# Designing an Antibody Fv Against a Cyanobacterial BON Domain-Containing Protein

The target is a BON domain-containing protein from Cyanophyceae.

Target sequence: MGWFDRIFGKKAPENAKVNPAPSTPDIPPERVGLNGEYDDSGLAKRVALAFDNDSALTDEDRLWVAQTGSTVVLKGTVSDQATLDKMISVAHNVQGASVVDSSQVTVSA

Starting antibody Fv, heavy chain (HC) and light chain (LC), each numbered sequentially: VH: EVKLEESGGGLVQPGGSMKLSCAASGFTFSYHYMDWVRQSPEKGLEWVAEIRTKKDGYATNYAESVKGRFTISRDDSRSVVYLQMNNLKPEDTGIYYCTGPFFEYWGQGTTLTVSS VL: DIVLTQSPASLAVSLGQRATISCRASESFSEAELGFLNWFQQKAGQPPKFLIYAVSRLHSGVPARFSGSGSGTDFSLIIHPVEEDDTAVYFCQQELKIPYTFGGGTKLEIK

Every structure and every binding outcome below is a computer prediction, scored from modelled interfaces; none has been measured in the laboratory.

## Trial 1: HC Tyr31 to glutamine, LC Glu33 to glutamine

With glutamine in place of both HC Tyr31 and LC Glu33, predicted affinity is far lower, and the starting design remains the baseline. HC Tyr31, in CDR-H1, lies at the fringe of the interface near target Ser103; LC Glu33, in CDR-L1, has only slight contact with target Gln67. The glutamines sit much as the old residues did, and LC Tyr53 even gains a hydrogen bond to the backbone of target Arg62. The contacts do not explain so large a drop.

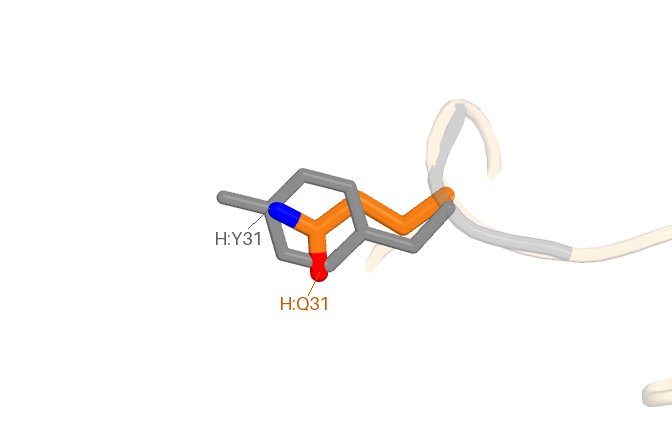
Close-up of glutamine (orange) in place of HC Tyr31 (gray), with no target residue, which would be blue, close enough to be drawn. These views use one predicted model apiece and draw its polar contacts as dashes; the text follows the consensus of the predictions, so the two can differ.

## Trial 2: LC Ala32 to leucine, LC Gly35 to aspartate

Leucine in place of LC Ala32, combined with aspartate in place of LC Gly35, makes predicted affinity far lower. The baseline does not change. Both residues are in CDR-L1. In the baseline, Ala32 lies against target Ser41 and Gln67 and forms backbone hydrogen bonds with both, while the backbone of Gly35 bonds to target Lys75. The model no longer places the mutated binder with confidence, so there are no new contacts to read. Both mutations add bulk where the chain runs close to the target, which may be the difficulty.

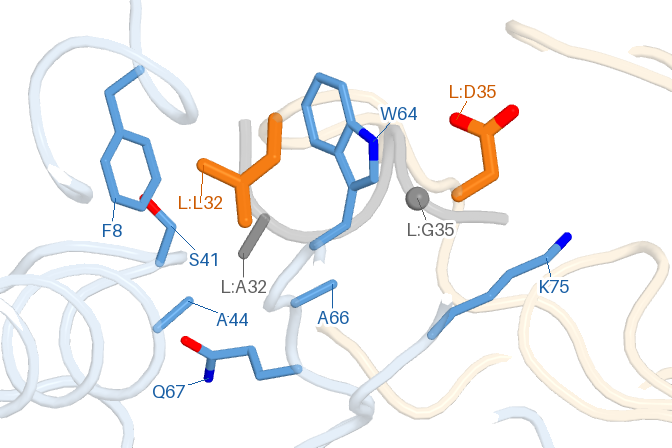
Close-up of leucine in place of LC Ala32 and aspartate in place of LC Gly35, near target Ser41, Trp64, Gln67 and Lys75.

## Trial 3: LC Ala32 to valine, LC Phe36 to leucine

Here valine replaces LC Ala32 and leucine replaces LC Phe36; predicted affinity is again far lower, and the baseline is kept. Phe36, also in CDR-L1, lies across target Ala66, Gln67, Thr68, Val73 and Lys75. The pair yields no trustworthy pose. Valine is only modestly larger than alanine, so space beside Ala32 may be tight, but this trial alone cannot separate the two mutations.

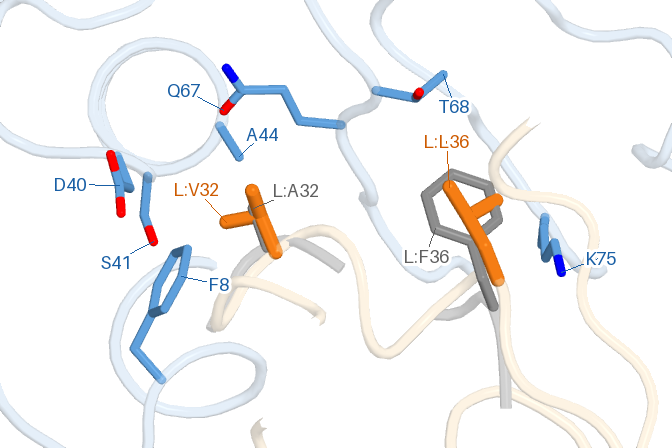
Close-up of valine in place of LC Ala32 and leucine in place of LC Phe36, near target Ser41, Gln67, Thr68 and Lys75.

## Trial 4: LC Phe36 to leucine, LC Arg57 to glutamine

Leucine in place of LC Phe36 returns, now with glutamine in place of LC Arg57, and predicted affinity is higher. Both mutations enter the baseline. Leu36 keeps its hold on target Ala66, Thr68 and Val73. In CDR-L2, Arg57 had rested on target Trp64 and bonded to the backbone of target Asp61, but it also sat near target Arg6; Gln57 keeps only the Trp64 contact. Removing that like-charge proximity may help. Elsewhere, LC Asn38 gains a hydrogen bond to target Lys75 and LC Glu95 one to target Gln104, while HC Tyr33 exchanges its hydrogen bond to target Asp101 for packing against it. Because leucine at 36 is tolerated here, valine at 32 becomes the likelier culprit in trial 3.

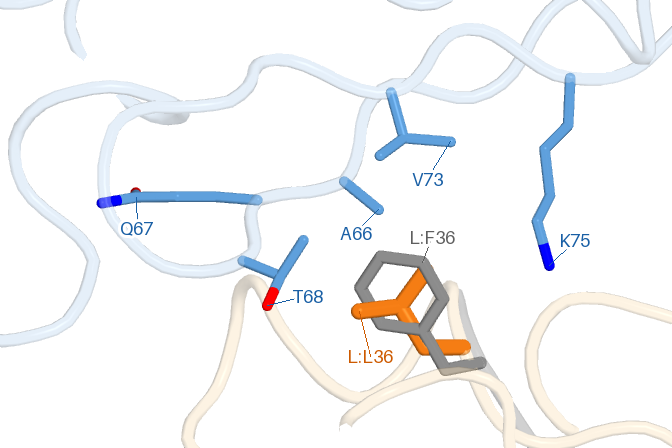
Close-up of leucine in place of LC Phe36, near target Ala66, Gln67, Thr68, Val73 and Lys75.

## Trial 5: HC Tyr33 to isoleucine, LC Gly35 to arginine

Isoleucine in place of HC Tyr33 and arginine in place of LC Gly35 together bring far lower predicted affinity, so neither is kept. Tyr33, in CDR-H1, packs against target Asp101 and Ser103; Gly35 offers its backbone hydrogen bond to target Lys75. The mutant's placement is too uncertain to interpret. Arginine puts a long, positively charged side chain where there was none, close to a target lysine, which is a plausible cause, though the loss of the tyrosine could matter as well.

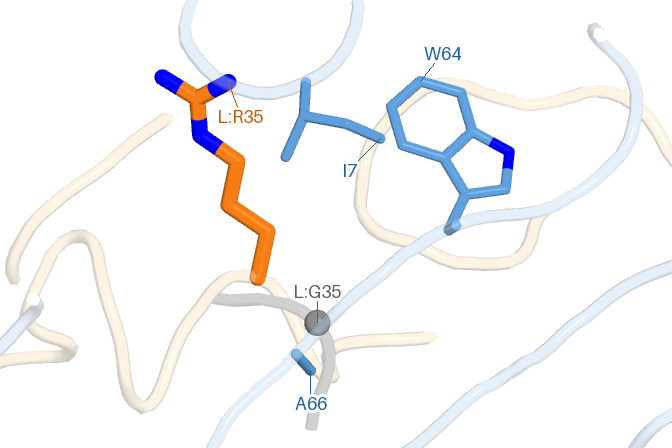
Close-up of arginine in place of LC Gly35, near target Ile7, Trp64 and Ala66.

## Trial 6: LC Ser30 to lysine, LC Leu36 to serine

Lysine in place of LC Ser30 and serine in place of LC Leu36 leave predicted affinity far lower; the baseline stands. Ser30, in CDR-L1, hydrogen-bonds to target Ser41, and Leu36 covers target Ala66, Thr68 and Val73. No dependable pose emerges for the pair. Serine is small and polar, so it probably cannot replace leucine's greasy contact, but the lysine's share is unknown.

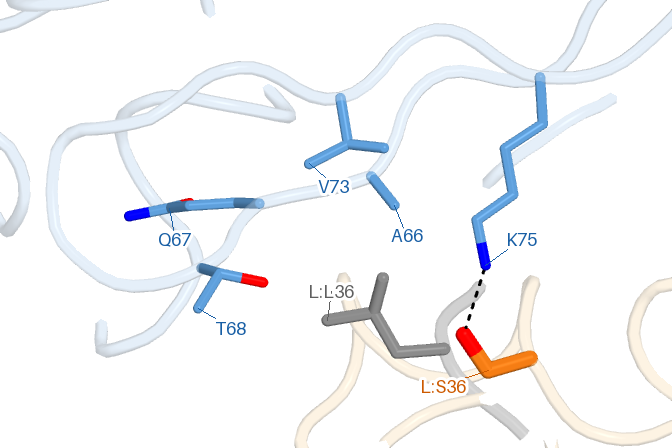
Close-up of serine in place of LC Leu36, near target Ala66, Gln67, Thr68, Val73 and Lys75.

## Trial 7: HC Phe102 to asparagine, LC Glu95 to aspartate

Asparagine in place of HC Phe102, with aspartate in place of LC Glu95, gives far lower predicted affinity, and both are dropped. In CDR-H3, Asn102 still touches target Gln104, as Phe102 did. In CDR-L3, Asp95 holds the salt bridge to target Lys75 but loses the hydrogen bond to target Gln104, perhaps because its side chain is shorter. Contacts also disappear between HC His32 and target Ser103, HC Tyr33 and target Asp101, and LC Leu36 and target Val73.

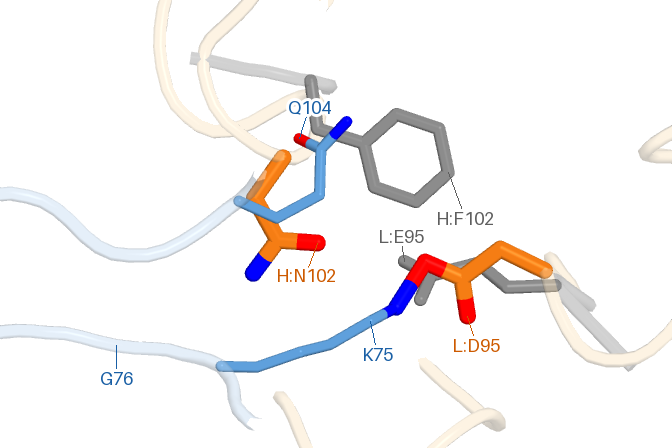
Close-up of asparagine in place of HC Phe102 and aspartate in place of LC Glu95, with the old binder laid onto the new pose, near target Lys75, Gly76 and Gln104.

## Trial 8: HC Tyr31 to leucine, LC Gly35 to alanine

Leucine in place of HC Tyr31 and alanine in place of LC Gly35 also make predicted affinity far lower, leaving the baseline as it was. Leu31 remains at the edge, near target Ser103. Ala35 preserves the backbone hydrogen bond to target Lys75 and even adds contact with target Trp64 and Ala66, yet LC Leu36 loses its touch on target Val73. One possibility is that even alanine's small side chain disturbs the neighbouring fit.

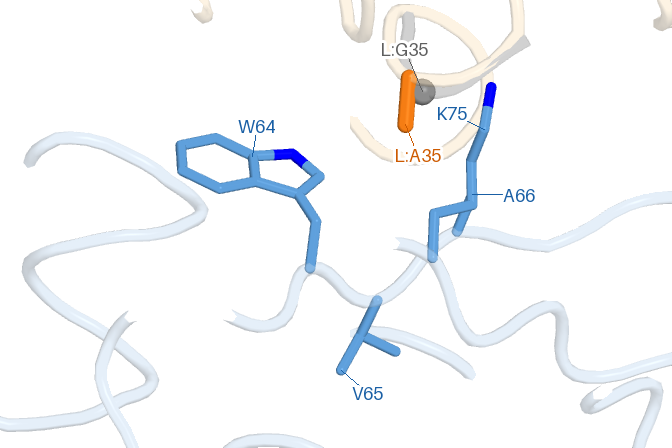
Close-up of alanine in place of LC Gly35, near target Trp64, Val65, Ala66 and Lys75.

## Trial 9: LC Gly35 to tyrosine, LC Glu95 to asparagine

Tyrosine in place of LC Gly35 and asparagine in place of LC Glu95 result in far lower predicted affinity; the baseline is unchanged. The binder settles in a different pose. Tyr35 now only grazes target Gln95, and Asn95 only grazes target Pro29, so the links to target Lys75 and Gln104 are gone. Asparagine has no charge with which to hold the lysine, and tyrosine is bulky; either could contribute.

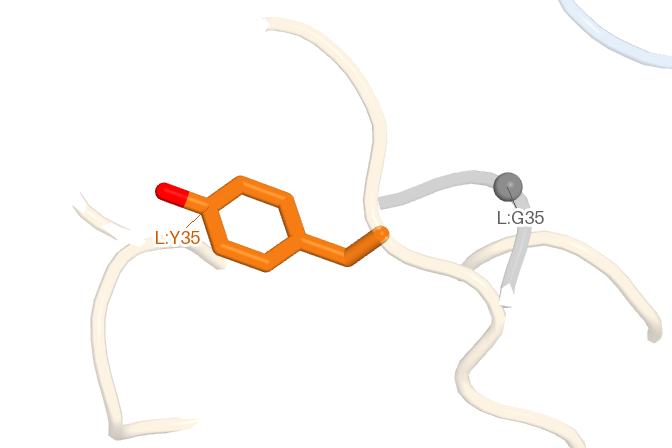
Close-up of tyrosine in place of LC Gly35, with the old binder laid onto the new pose and no target residue close enough to be drawn.

## Trial 10: HC Phe102 to methionine, LC Ser30 to alanine

With methionine in place of HC Phe102 and alanine in place of LC Ser30, predicted affinity is higher, and the baseline now carries both. Met102 packs on target Gln104 just as Phe102 did. Ala30 gives up the hydrogen bond to target Ser41 and merely sits near it and target Asp40. That bond therefore seems dispensable in this combination, but the contacts do not show where the gain comes from.

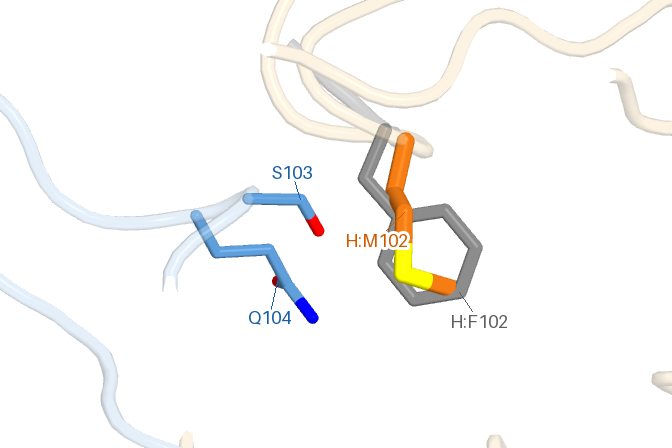
Close-up of methionine in place of HC Phe102, near target Ser103 and Gln104.

## Trial 11: HC Glu104 to leucine, LC Ala32 to leucine

Leucine in place of both HC Glu104 and LC Ala32 sends predicted affinity far lower, and the baseline holds. Glu104, in CDR-H3, has only marginal contact with target Thr106, whereas Ala32 is pressed against target Ser41 and Gln67. The modelled pose is again unreliable. Since Glu104 contributes little visible contact, the extra bulk at 32 is the likelier problem.

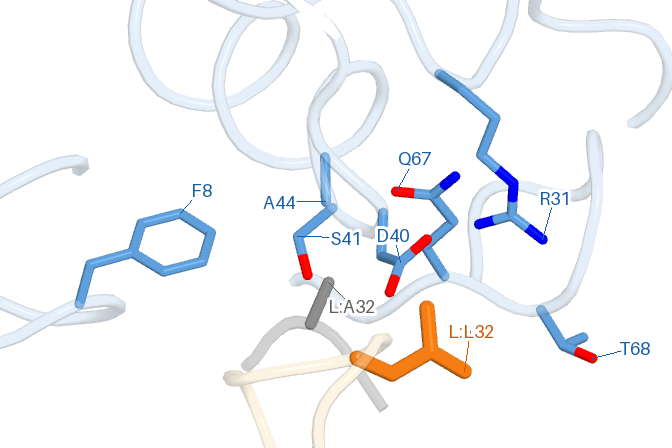
Close-up of leucine in place of LC Ala32, with the variant laid onto the earlier design's pose, near target Phe8, Ser41, Gln67 and Thr68.

## Trial 12: HC Tyr31 to leucine, LC Glu31 to tryptophan

Leucine in place of HC Tyr31 and tryptophan in place of LC Glu31 yield far lower predicted affinity, so the baseline continues. Glu31, in CDR-L1, forms salt bridges with target Lys10 and Lys45, rests on target Phe8, and bonds through its backbone to target Ser41. No confident arrangement replaces this. Tryptophan lacks the negative charge that the two lysines favor, a probable loss, although HC Tyr31 changed too.

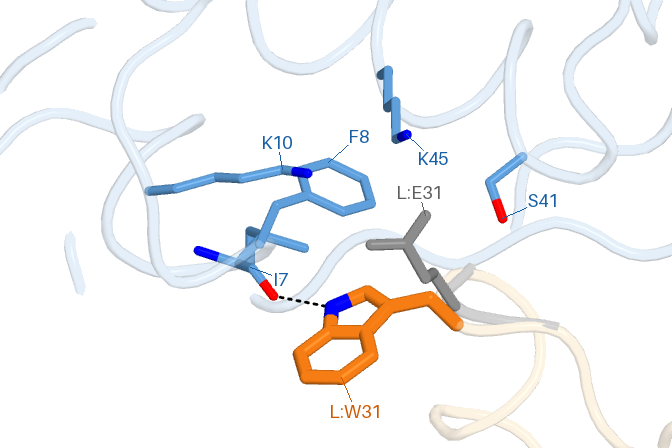
Close-up of tryptophan in place of LC Glu31, near target Phe8, Lys10, Ser41 and Lys45.

## Trial 13: LC Tyr53 to arginine, LC Leu96 to tryptophan

Arginine in place of LC Tyr53, alongside tryptophan in place of LC Leu96, makes predicted affinity far lower; the baseline is retained. Tyr53, a framework residue, packs on target Lys75. Leu96, in CDR-L3, reaches target Thr68 through a backbone hydrogen bond. The mutant's pose cannot be trusted. Arginine would set positive charge against the positive lysine, which may be one cause.

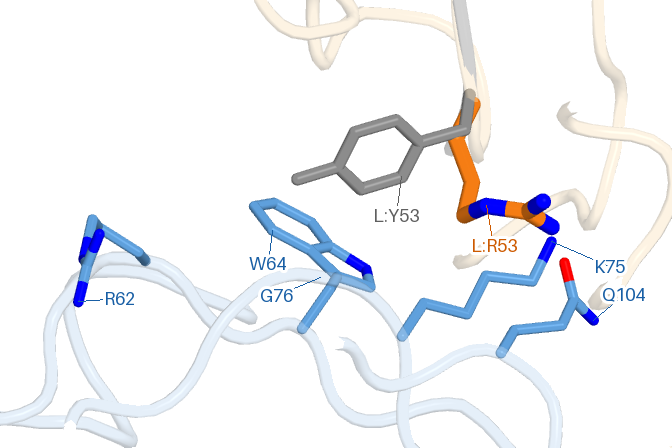
Close-up of arginine in place of LC Tyr53, with the variant laid onto the earlier design's pose, near target Arg62, Trp64, Lys75 and Gln104.

## Trial 14: LC Glu33 to valine, LC Leu36 to isoleucine

Valine in place of LC Glu33 and isoleucine in place of LC Leu36 give far lower predicted affinity, and the baseline stays put. Glu33 barely meets target Gln67; Leu36 covers target Ala66, Thr68 and Val73. Isoleucine is as hydrophobic as leucine but differently branched, so shape may matter here. With no confident pose to inspect, the valine could equally be responsible.

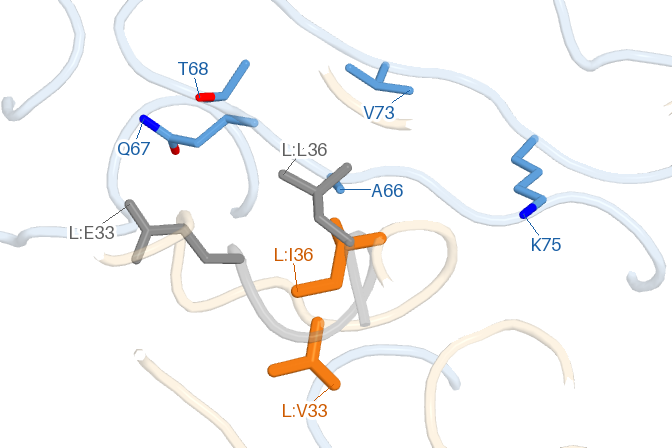
Close-up of isoleucine in place of LC Leu36 and valine in place of LC Glu33, near target Ala66, Gln67, Thr68, Val73 and Lys75.

## Trial 15: LC Glu31 to aspartate, LC Gln57 to methionine

Aspartate in place of LC Glu31 and methionine in place of LC Gln57 bring predicted affinity far lower, and the baseline is untouched. Met57 still rests on target Trp64. Asp31 keeps its contact with target Phe8 and its backbone bond to target Ser41, but both salt bridges, to target Lys10 and Lys45, vanish. The charge is the same and the side chain shorter, so reach is the likely shortfall.

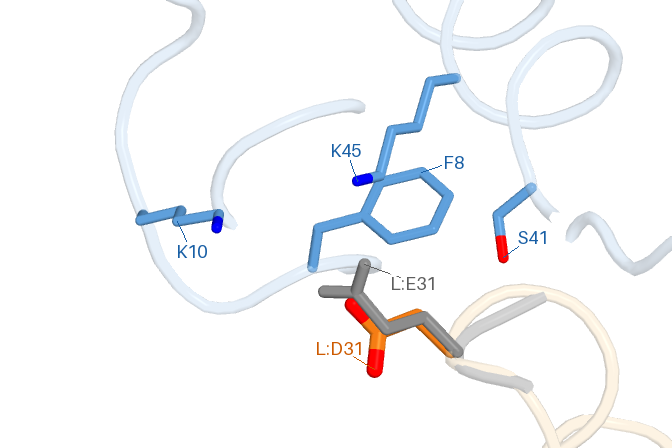
Close-up of aspartate in place of LC Glu31, near target Phe8, Lys10, Ser41 and Lys45.

## Trial 16: HC His32 to leucine, LC Ala32 to threonine

Leucine in place of HC His32 and threonine in place of LC Ala32 leave predicted affinity far lower, so the baseline survives. In CDR-H1, the His32 side chain hydrogen-bonds to the backbone of target Ser103, something leucine's cannot do. Threonine is bulkier than the alanine it replaces against target Ser41 and Gln67. Either change could account for the loss of a confident pose.

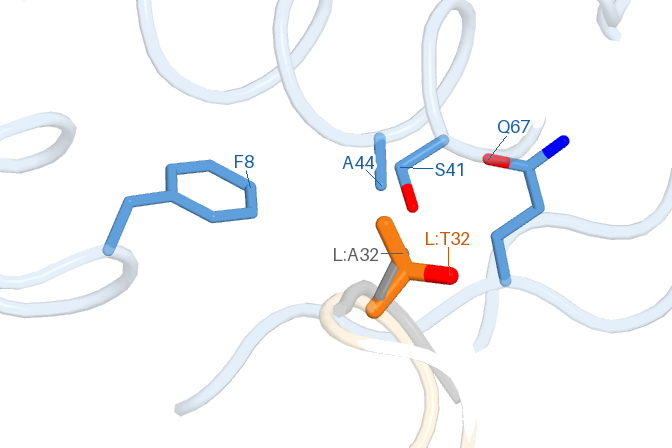
Close-up of threonine in place of LC Ala32, near target Phe8, Ser41, Ala44 and Gln67.

## The best design

The best design overall is the one from trial 10. It differs from the start by leucine in place of LC Phe36, glutamine in place of LC Arg57, methionine in place of HC Phe102 and alanine in place of LC Ser30.

Best design, heavy chain and light chain: VH: EVKLEESGGGLVQPGGSMKLSCAASGFTFSYHYMDWVRQSPEKGLEWVAEIRTKKDGYATNYAESVKGRFTISRDDSRSVVYLQMNNLKPEDTGIYYCTGPMFEYWGQGTTLTVSS VL: DIVLTQSPASLAVSLGQRATISCRASESFAEAELGLLNWFQQKAGQPPKFLIYAVSQLHSGVPARFSGSGSGTDFSLIIHPVEEDDTAVYFCQQELKIPYTFGGGTKLEIK

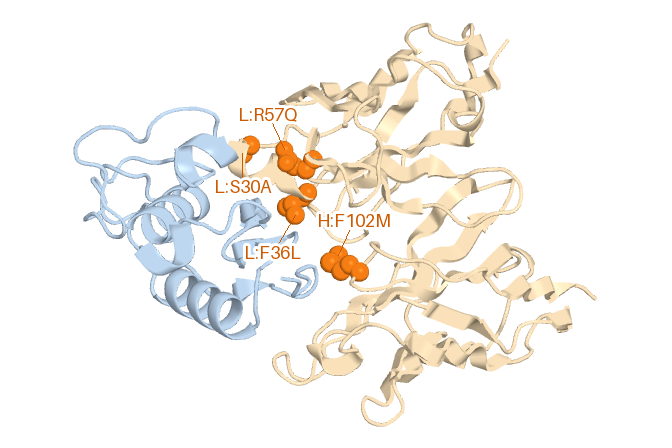
The whole final complex, with the target in pale blue, the binder in pale orange, and the side chains that differ from the start as orange spheres.

## What this target wants from a binder

The predictions favor a light chain that lies close to the target, with CDR-L1 carrying much of the interface. At LC 32 they favor alanine: leucine, valine and threonine all accompany large losses. At LC 35 they favor glycine, since aspartate, arginine, alanine and tyrosine all fare badly. Each of those mutations had a partner, but the pattern repeats across different partners, so added bulk at either position is best avoided.

Charge matters beside the target's lysines. A glutamate at LC 31 suits Lys10 and Lys45, and one at LC 95 suits Lys75 and Gln104; shorter or uncharged substitutes lose some or all of these links. Positive charge at LC 53, facing Lys75, looks risky, though it was tried only once and in a pair.

Over Ala66, Thr68 and Val73, LC 36 should be hydrophobic, with leucine the best supported choice. At HC 102, methionine or phenylalanine serves against Gln104, while the only polar residue tried there came with a large loss. Glutamine at LC 57 keeps contact with Trp64 without placing positive charge near Arg6.

On the heavy chain, it is prudent to keep His32 and Tyr33, which meet Ser103 and Asp101, though their replacements were never tested alone. HC Tyr31 and LC Glu33 touch little, yet every trial that changed them did poorly; the contacts do not say why, so they too are safest left alone.